Designing a minibinder for an Enterousia metallophosphoesterase

How can a small helical protein grip a patch of strands, loops and helix? This site on a metallophosphoesterase from Enterousia mixes greasy side chains, which favor burial, with polar backbone groups, which need hydrogen-bond partners once water is displaced. Every structure and binding effect here is computed, and none is measured in a laboratory.

Target sequence: MATYVFSDPHFDSQNIIRNCHRPFASVDEMNAVIIRNYNLTVNKQDICYWLGDVMYDASKEKVFKILSRMRGRKYLIMGNHDRNHSETWWLSCGFDKVFAHPIYDAEHYILLSHEPLPEFGLNPPIVNYHGHIHNQDYDFPDHDQCINVCLEKTDYKPVPLINPYLQNVRKFSR

Starting binder: KKYSKKEIKELYREVFHALIENGASSEDVNLFIKISLNSKFSLEALIEFIKEFPKLYEKFKKKLEQ

Co-folded model of the target and the binder:
Amino acid sequence: MATYVFSDPHFDSQNIIRNCHRPFASVDEMNAVIIRNYNLTVNKQDICYWLGDVMYDASKEKVFKILSRMRGRKYLIMGNHDRNHSETWWLSCGFDKVFAHPIYDAEHYILLSHEPLPEFGLNPPIVNYHGHIHNQDYDFPDHDQCINVCLEKTDYKPVPLINPYLQNVRKFSR
Amino acid sequence: KKYSKKEIKELYREVFHALIENGASSEDVNLFIKISLNSKFSLEALIEFIKEFPKLYEKFKKKLEQ
């Protein structure tokens, strides 16, 4: 079992293709490539965190159809566009867990959020996986601990949810 | 006492790191983050949070009493 993360799929959005210069000719192509890359990365026993902005004009039928084609357990951290619906609504679409707020994993020093969270003054070993900004530069100076996992930054696939600082922590904890 | 925006921001950072250094659970840190965001990092919400945690209150009480 492995854990992955990605953000801001914006399924069915023609606007995201245009505005973020996504390399797809149509929303159908975009959806298919994202789903394919997801299934090449995430296995049936794995967990993937979705850091928000699933589908702007979401319907239960549309979201369920997409999620049913995607492997593994799916944990949503709601972004701005997801708040048109409740946590229970997103669970009914096929998400296995839904959080209306950022979450912190104390065991791994990982902060998961839709937007980056500079307000907390993050330092090693804490890392902040986030979405929202797509391919834009950070508009604040202290972002060394931020990891942008918008699809524009990850070649349209999920990435492993790891803390680079903990690779060295195995040396200290033994 | 009046706190500048800079002082409030610094206090939020200090409380966050105090929680981490004290080995706070994911649940307690998540609650802090939720309160911080929902209140838009207000001083009032921060003071209320600090008062609910004896170790935090003891560490920060002199700053709060000023």

Residues numbered up to 66 below are the binder's, and higher numbers are the target's. The binder meets the site with its first helix (including positions 13 to 20), its second helix (26 to 38) and the loop residue Phe41. Each design is compared with its parent, the best design so far.

1. What happens with valine in place of Ile20, asparagine in place of Ser26, tryptophan in place of Asn30 and methionine in place of Ser36? Prediction: affinity decreases sharply. Trp30 spreads over more of the target, reaching Phe99 and His101, and Met36 reaches Glu119. However, Val20 loses Tyr109 and Asn26 loses the hydrogen bond to the Tyr104 backbone, which may outweigh the added surface.

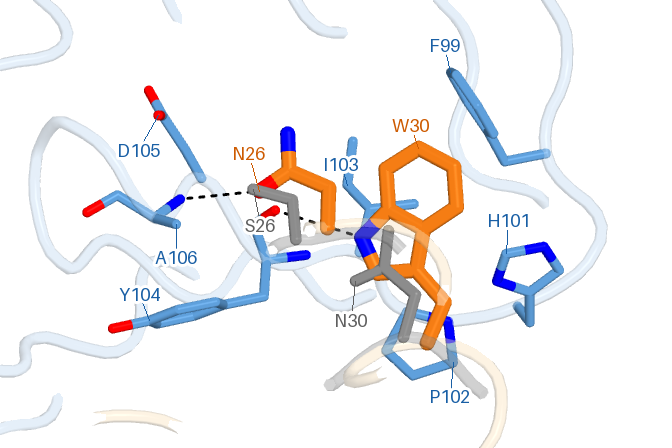
Tryptophan in place of Asn30 and asparagine in place of Ser26 near Phe99, His101 and Tyr104, with old side chains gray, new ones orange and target residues blue. Only one of the repeated predictions is pictured each time, with dashes for its possible hydrogen bonds; the text goes by what most predictions agree on, which may be fewer bonds.

2. What about glutamate in place of Arg13, leucine in place of Phe16, valine in place of Ile20 and asparagine in place of Ile33? Prediction: this design is expected to be a much weaker binder, and no reliable complex emerges. In the parent, Arg13, Phe16 and Ile33 all touch the target's Phe120, so the replacements plausibly strip away its nonpolar cover.

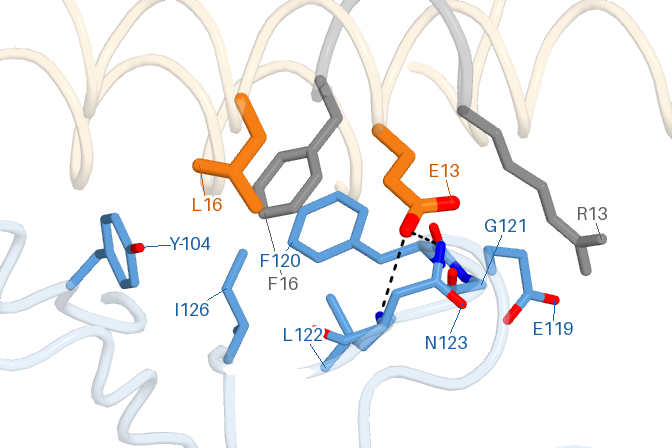
Glutamate in place of Arg13 and leucine in place of Phe16, with target Phe120, Gly121 and Leu122.

3. How does the binder respond to valine in place of Arg13, phenylalanine in place of both Ile20 and Ile33, and glutamine in place of Asn30? Prediction: it is predicted to bind far worse. Phe33 gains Leu111 and Gln30 gains His101, but Phe20 trades Tyr104 for Pro125 and Val13 leaves Gly121. The larger rings may fit poorly between the proteins.

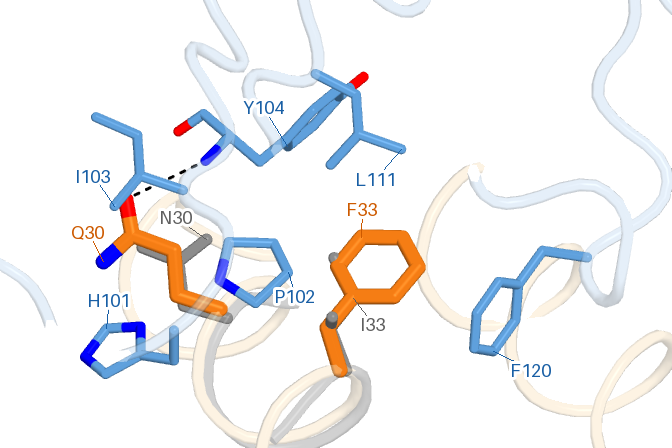
Phenylalanine in place of Ile33 and glutamine in place of Asn30, with target Pro102, Leu111 and Phe120.

4. What follows from threonine in place of Arg13 and isoleucine in place of Phe16? Prediction: a large decrease in predicted affinity. Thr13 hydrogen-bonds to the Phe120 backbone, but the binder's His17 stops doing so. Ile16 keeps Phe120 while losing Leu122 and Ile126, suggesting that spanning this hydrophobic cluster takes the reach of a ring.

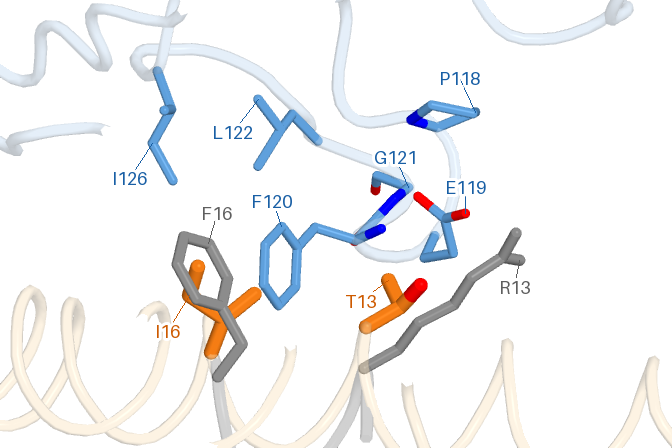
Threonine in place of Arg13 and isoleucine in place of Phe16, with target Phe120, Leu122 and Ile126.

5. What is the effect of asparagine in place of Arg13, glycine in place of Ala24, aspartate in place of Ser26 and tyrosine in place of Phe41? Prediction: the design is expected to bind much worse, and its placement is uncertain. The parent's Ser26 hydrogen-bonds to the backbone of Tyr104 and Ala106. Aspartate lacks serine's hydroxyl donor, a possible cause that no modelled contact confirms.

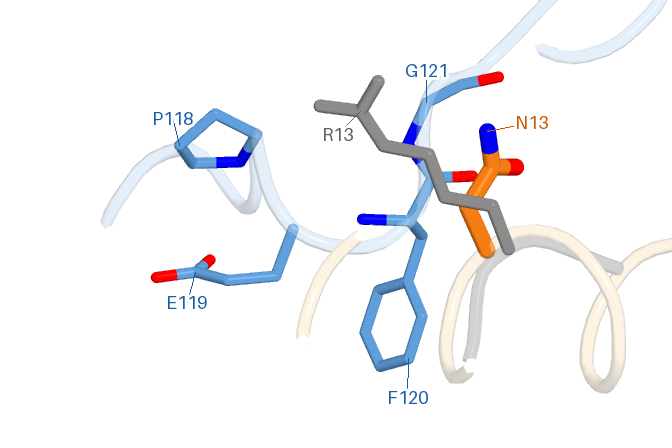
Asparagine in place of Arg13, with target Glu119, Phe120 and Gly121.

6. What comes of asparagine in place of Arg13, glutamine in place of Lys34, tyrosine in place of Leu37 and lysine in place of Phe41? Prediction: affinity decreases steeply. Lys41 forms a salt bridge with the target's Glu119 but gives up Phe120, while Asn13 loses Gly121 and Tyr37 loses Leu117. The charge pair apparently cannot repay the lost packing.

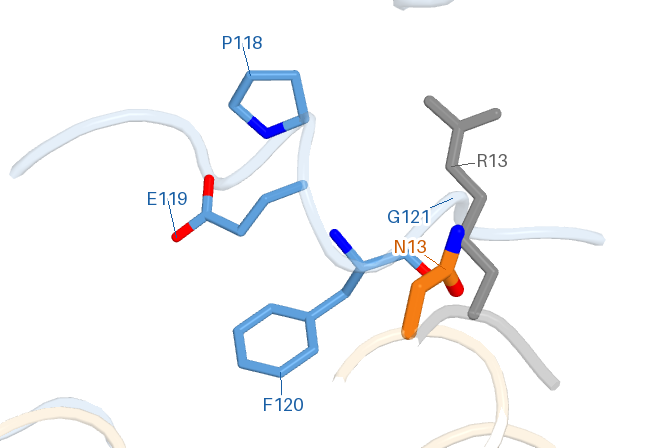
Asparagine in place of Arg13, beside the target's Pro118 to Gly121.

7. How does a design fare with methionine in place of Ser25, proline in place of Asn30, leucine in place of Ile33 and glutamine in place of Phe41? Prediction: a far weaker binder is expected, with no dependable docked structure. Proline may distort the second helix and cannot reproduce Asn30's hydrogen bond to the Tyr104 backbone. Gln41 also removes a ring that lay against Phe120.

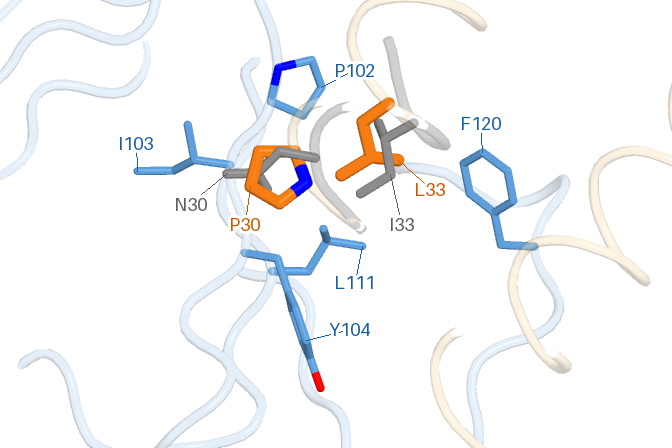
Leucine in place of Ile33 and proline in place of Asn30, with target Pro102, Tyr104 and Phe120.

8. What results from phenylalanine in place of Ser26 and arginine in place of Phe41? Prediction: affinity decreases greatly, and the binder finds no convincing position. Phe26 has no hydroxyl to offer the target backbone, and Arg41 puts charge beside Phe120. Either could be responsible.

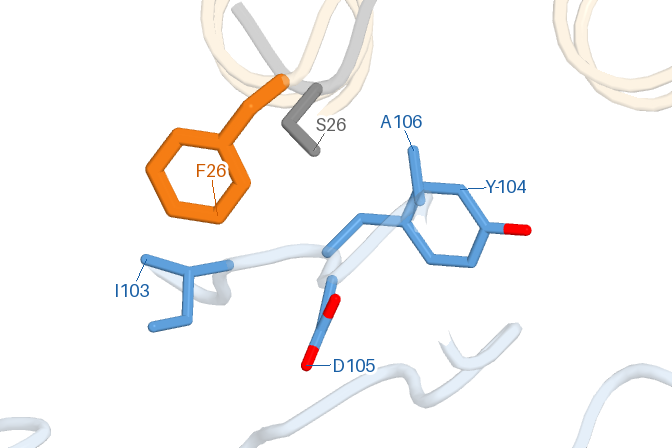
Phenylalanine in place of Ser26, with target Tyr104 and Ala106.

9. What happens with lysine in place of Arg13 and aspartate in place of Asn38? Prediction: affinity increases. Lys13 keeps Phe120 and Gly121 and also lies against Glu119. Asn38 had no lasting target contact, whereas Asp38 hydrogen-bonds to His101, a natural partner for a carboxylate. Either may contribute, and both carry forward in the new parent.

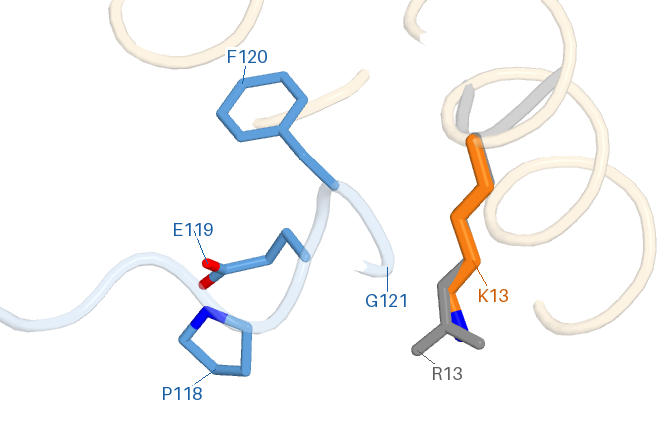
Lysine in place of Arg13, with target Glu119, Phe120 and Gly121.

10. What about proline in place of Ile20 and tyrosine in place of Phe32? Prediction: this design is predicted to bind much worse. Tyr32 still meets Phe120, but Pro20 abandons Tyr104, Tyr109 and Ile126, and Ser26 loses its bond to Tyr104. Proline probably both vacates a hydrophobic patch and disturbs the first helix.

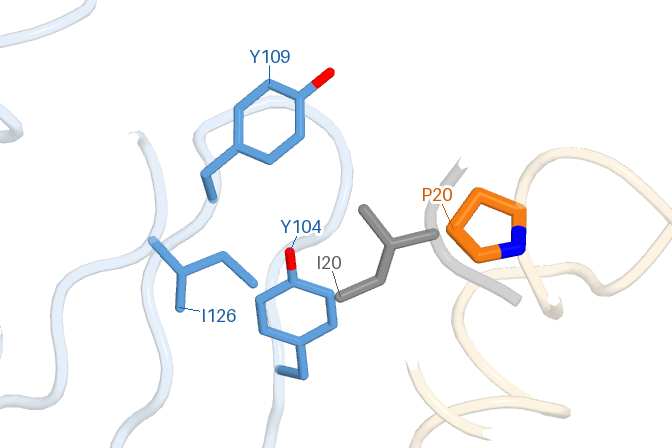
Proline in place of Ile20, with target Tyr104, Tyr109 and Ile126.

11. What is the effect of arginine in place of Lys9, phenylalanine in place of His17, tyrosine in place of Ile20 and proline in place of Phe32? Prediction: a much weaker binder is expected. Phe17 cannot make histidine's hydrogen bonds to the Phe120 and Gly121 backbone, and Pro32 loses Phe120. New backbone bonds, from Tyr20 to Phe120 and Lys13 to Glu119, seem insufficient compensation.

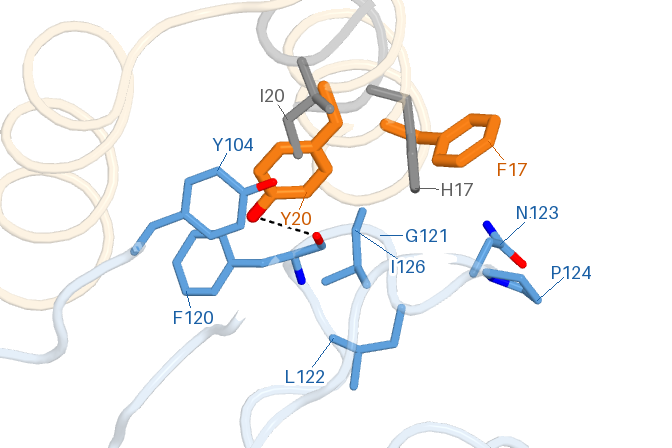
Tyrosine in place of Ile20 and phenylalanine in place of His17, with target Tyr104, Phe120 and Gly121.

12. What follows from arginine in place of Lys9, valine in place of both Phe16 and Ile20, and phenylalanine in place of Leu37? Prediction: affinity decreases substantially. Phe37 reaches Arg83 and His101, and Lys13 forms a salt bridge with Asp142. Yet Val16 retains only Phe120 and Val20 only Ile126, so the hydrophobic center is probably underfilled.

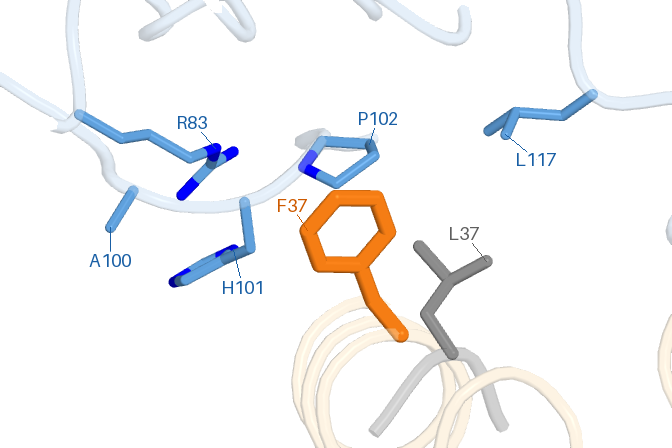
Phenylalanine in place of Leu37, with target Arg83, His101 and Pro102.

13. How does the binder respond to methionine in place of Val29, isoleucine in place of Asn30, leucine in place of Phe32 and valine in place of Leu37? Prediction: it is predicted to bind worse. Met29 and Val37 keep their partners, Tyr104 and Pro102. Ile30 touches Tyr104 without hydrogen-bonding to it, and Leu32 falls short of Phe120. Both losses are plausible causes.

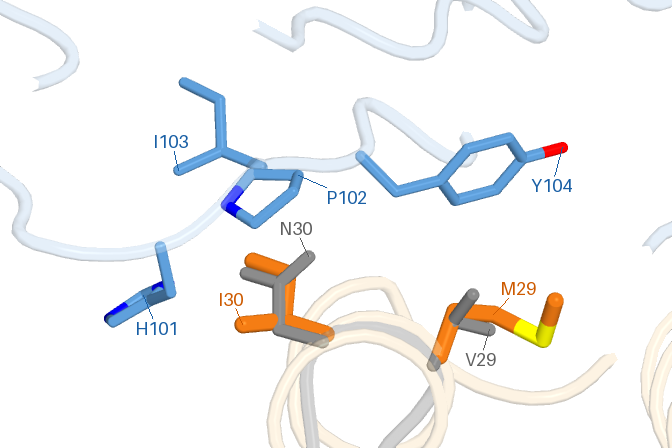
Isoleucine in place of Asn30 and methionine in place of Val29, with target Ile103 and Tyr104.

14. What comes of valine in place of both Phe16 and Phe32, leucine in place of Asn30 and asparagine in place of Lys34? Prediction: affinity decreases heavily, and no trustworthy binding arrangement appears. Removing rings that flanked Phe120, along with the polar side chain that bonded to Tyr104, likely weakens both parts of the site.

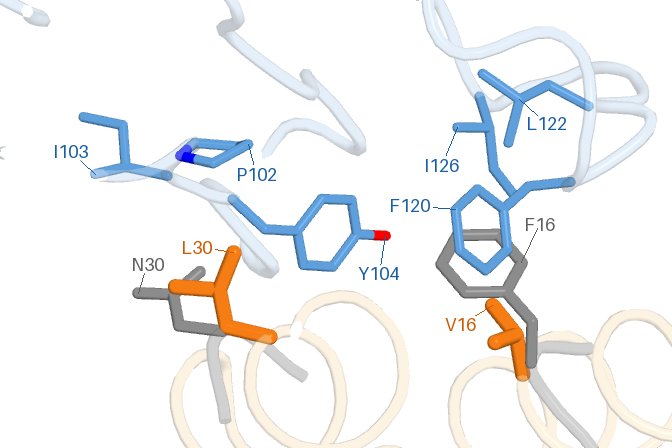
Leucine in place of Asn30 and valine in place of Phe16, with target Tyr104, Phe120 and Leu122.

15. What results from phenylalanine in place of Lys13, valine in place of Ile20, alanine in place of Ser26 and serine in place of Asp38? Prediction: the design is expected to be a far weaker binder. Val20 keeps its partners here, and Phe13 loses only Glu119. Ala26 merely grazes Tyr104 and Ala106, and Ser38 lets go of His101, which points toward missing hydrogen bonds.

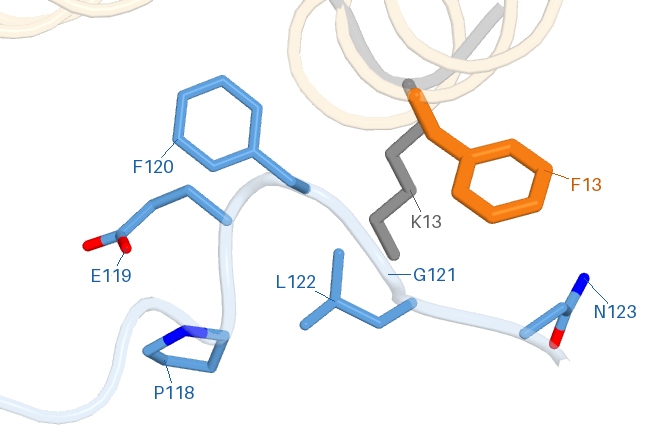
Phenylalanine in place of Lys13, with target Glu119, Phe120 and Gly121.

16. What happens with methionine in place of Leu19, serine in place of Asn30, and alanine in place of both Lys34 and Ser36? Prediction: this design is predicted to bind better. Ser30 leaves Ile103 but preserves the Tyr104 backbone bond. Ala34 and Ala36 still touch His101 and Phe120, Asp38 now also rests against His101, and Met19 stays off the target. Smaller side chains may let the helix settle, and alanine favors helices, but no replacement is isolated. All four carry forward in the new parent.

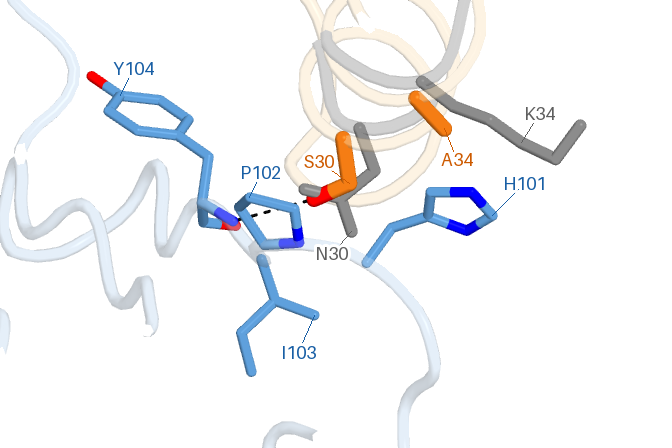
Serine in place of Asn30 and alanine in place of Lys34, with target His101 and Tyr104.

17. What about glutamine in place of Glu14 and isoleucine in place of Val29? Prediction: affinity is essentially unchanged, so the parent stays. Position 14 has no lasting target contact either way, and Ile29 meets Tyr104 as valine did. Ile20 regains Tyr109 without evident benefit.

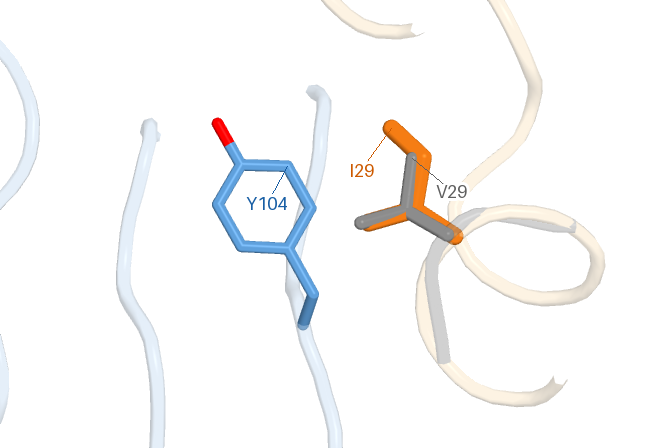
Isoleucine in place of Val29, with target Tyr104.

The best overall is design 16, which is predicted to bind better than the start, with a confidently modelled interface. It carries Lys13, Met19, Ser30, Ala34, Ala36 and Asp38.

Final binder: KKYSKKEIKELYKEVFHAMIENGASSEDVSLFIAIALDSKFSLEALIEFIKEFPKLYEKFKKKLEQ

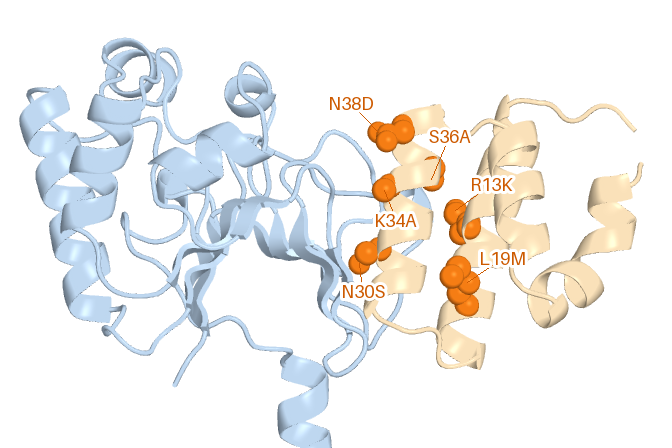
The final complex, with the target pale blue, the binder pale orange and side chains that differ from the start as orange spheres.

What does this target want? Since replacements always come in groups, the lessons for each position are inferences. The predictions favor enclosing the target's Phe120 with phenylalanines at binder positions 16, 32 and 41, supported by Ile33, Ala36 and the long chain of Lys13. They favor medium-sized aliphatic residues nearby: Ile20 against Tyr104 and Ile126, valine or isoleucine at 29 against Tyr104, and Leu37 against Pro102 and Leu117.

The favored polar groups have specific partners. His17 bonds to the Phe120 and Gly121 backbone, Ser26 to that of Tyr104 and Ala106, Ser30 to that of Tyr104, and Asp38 to His101, beside a small Ala34. The predictions argue against proline in the helices, smaller side chains at 16 or 32, bulky or nonpolar ones at 26 or 30, and trading Phe41 for a charge.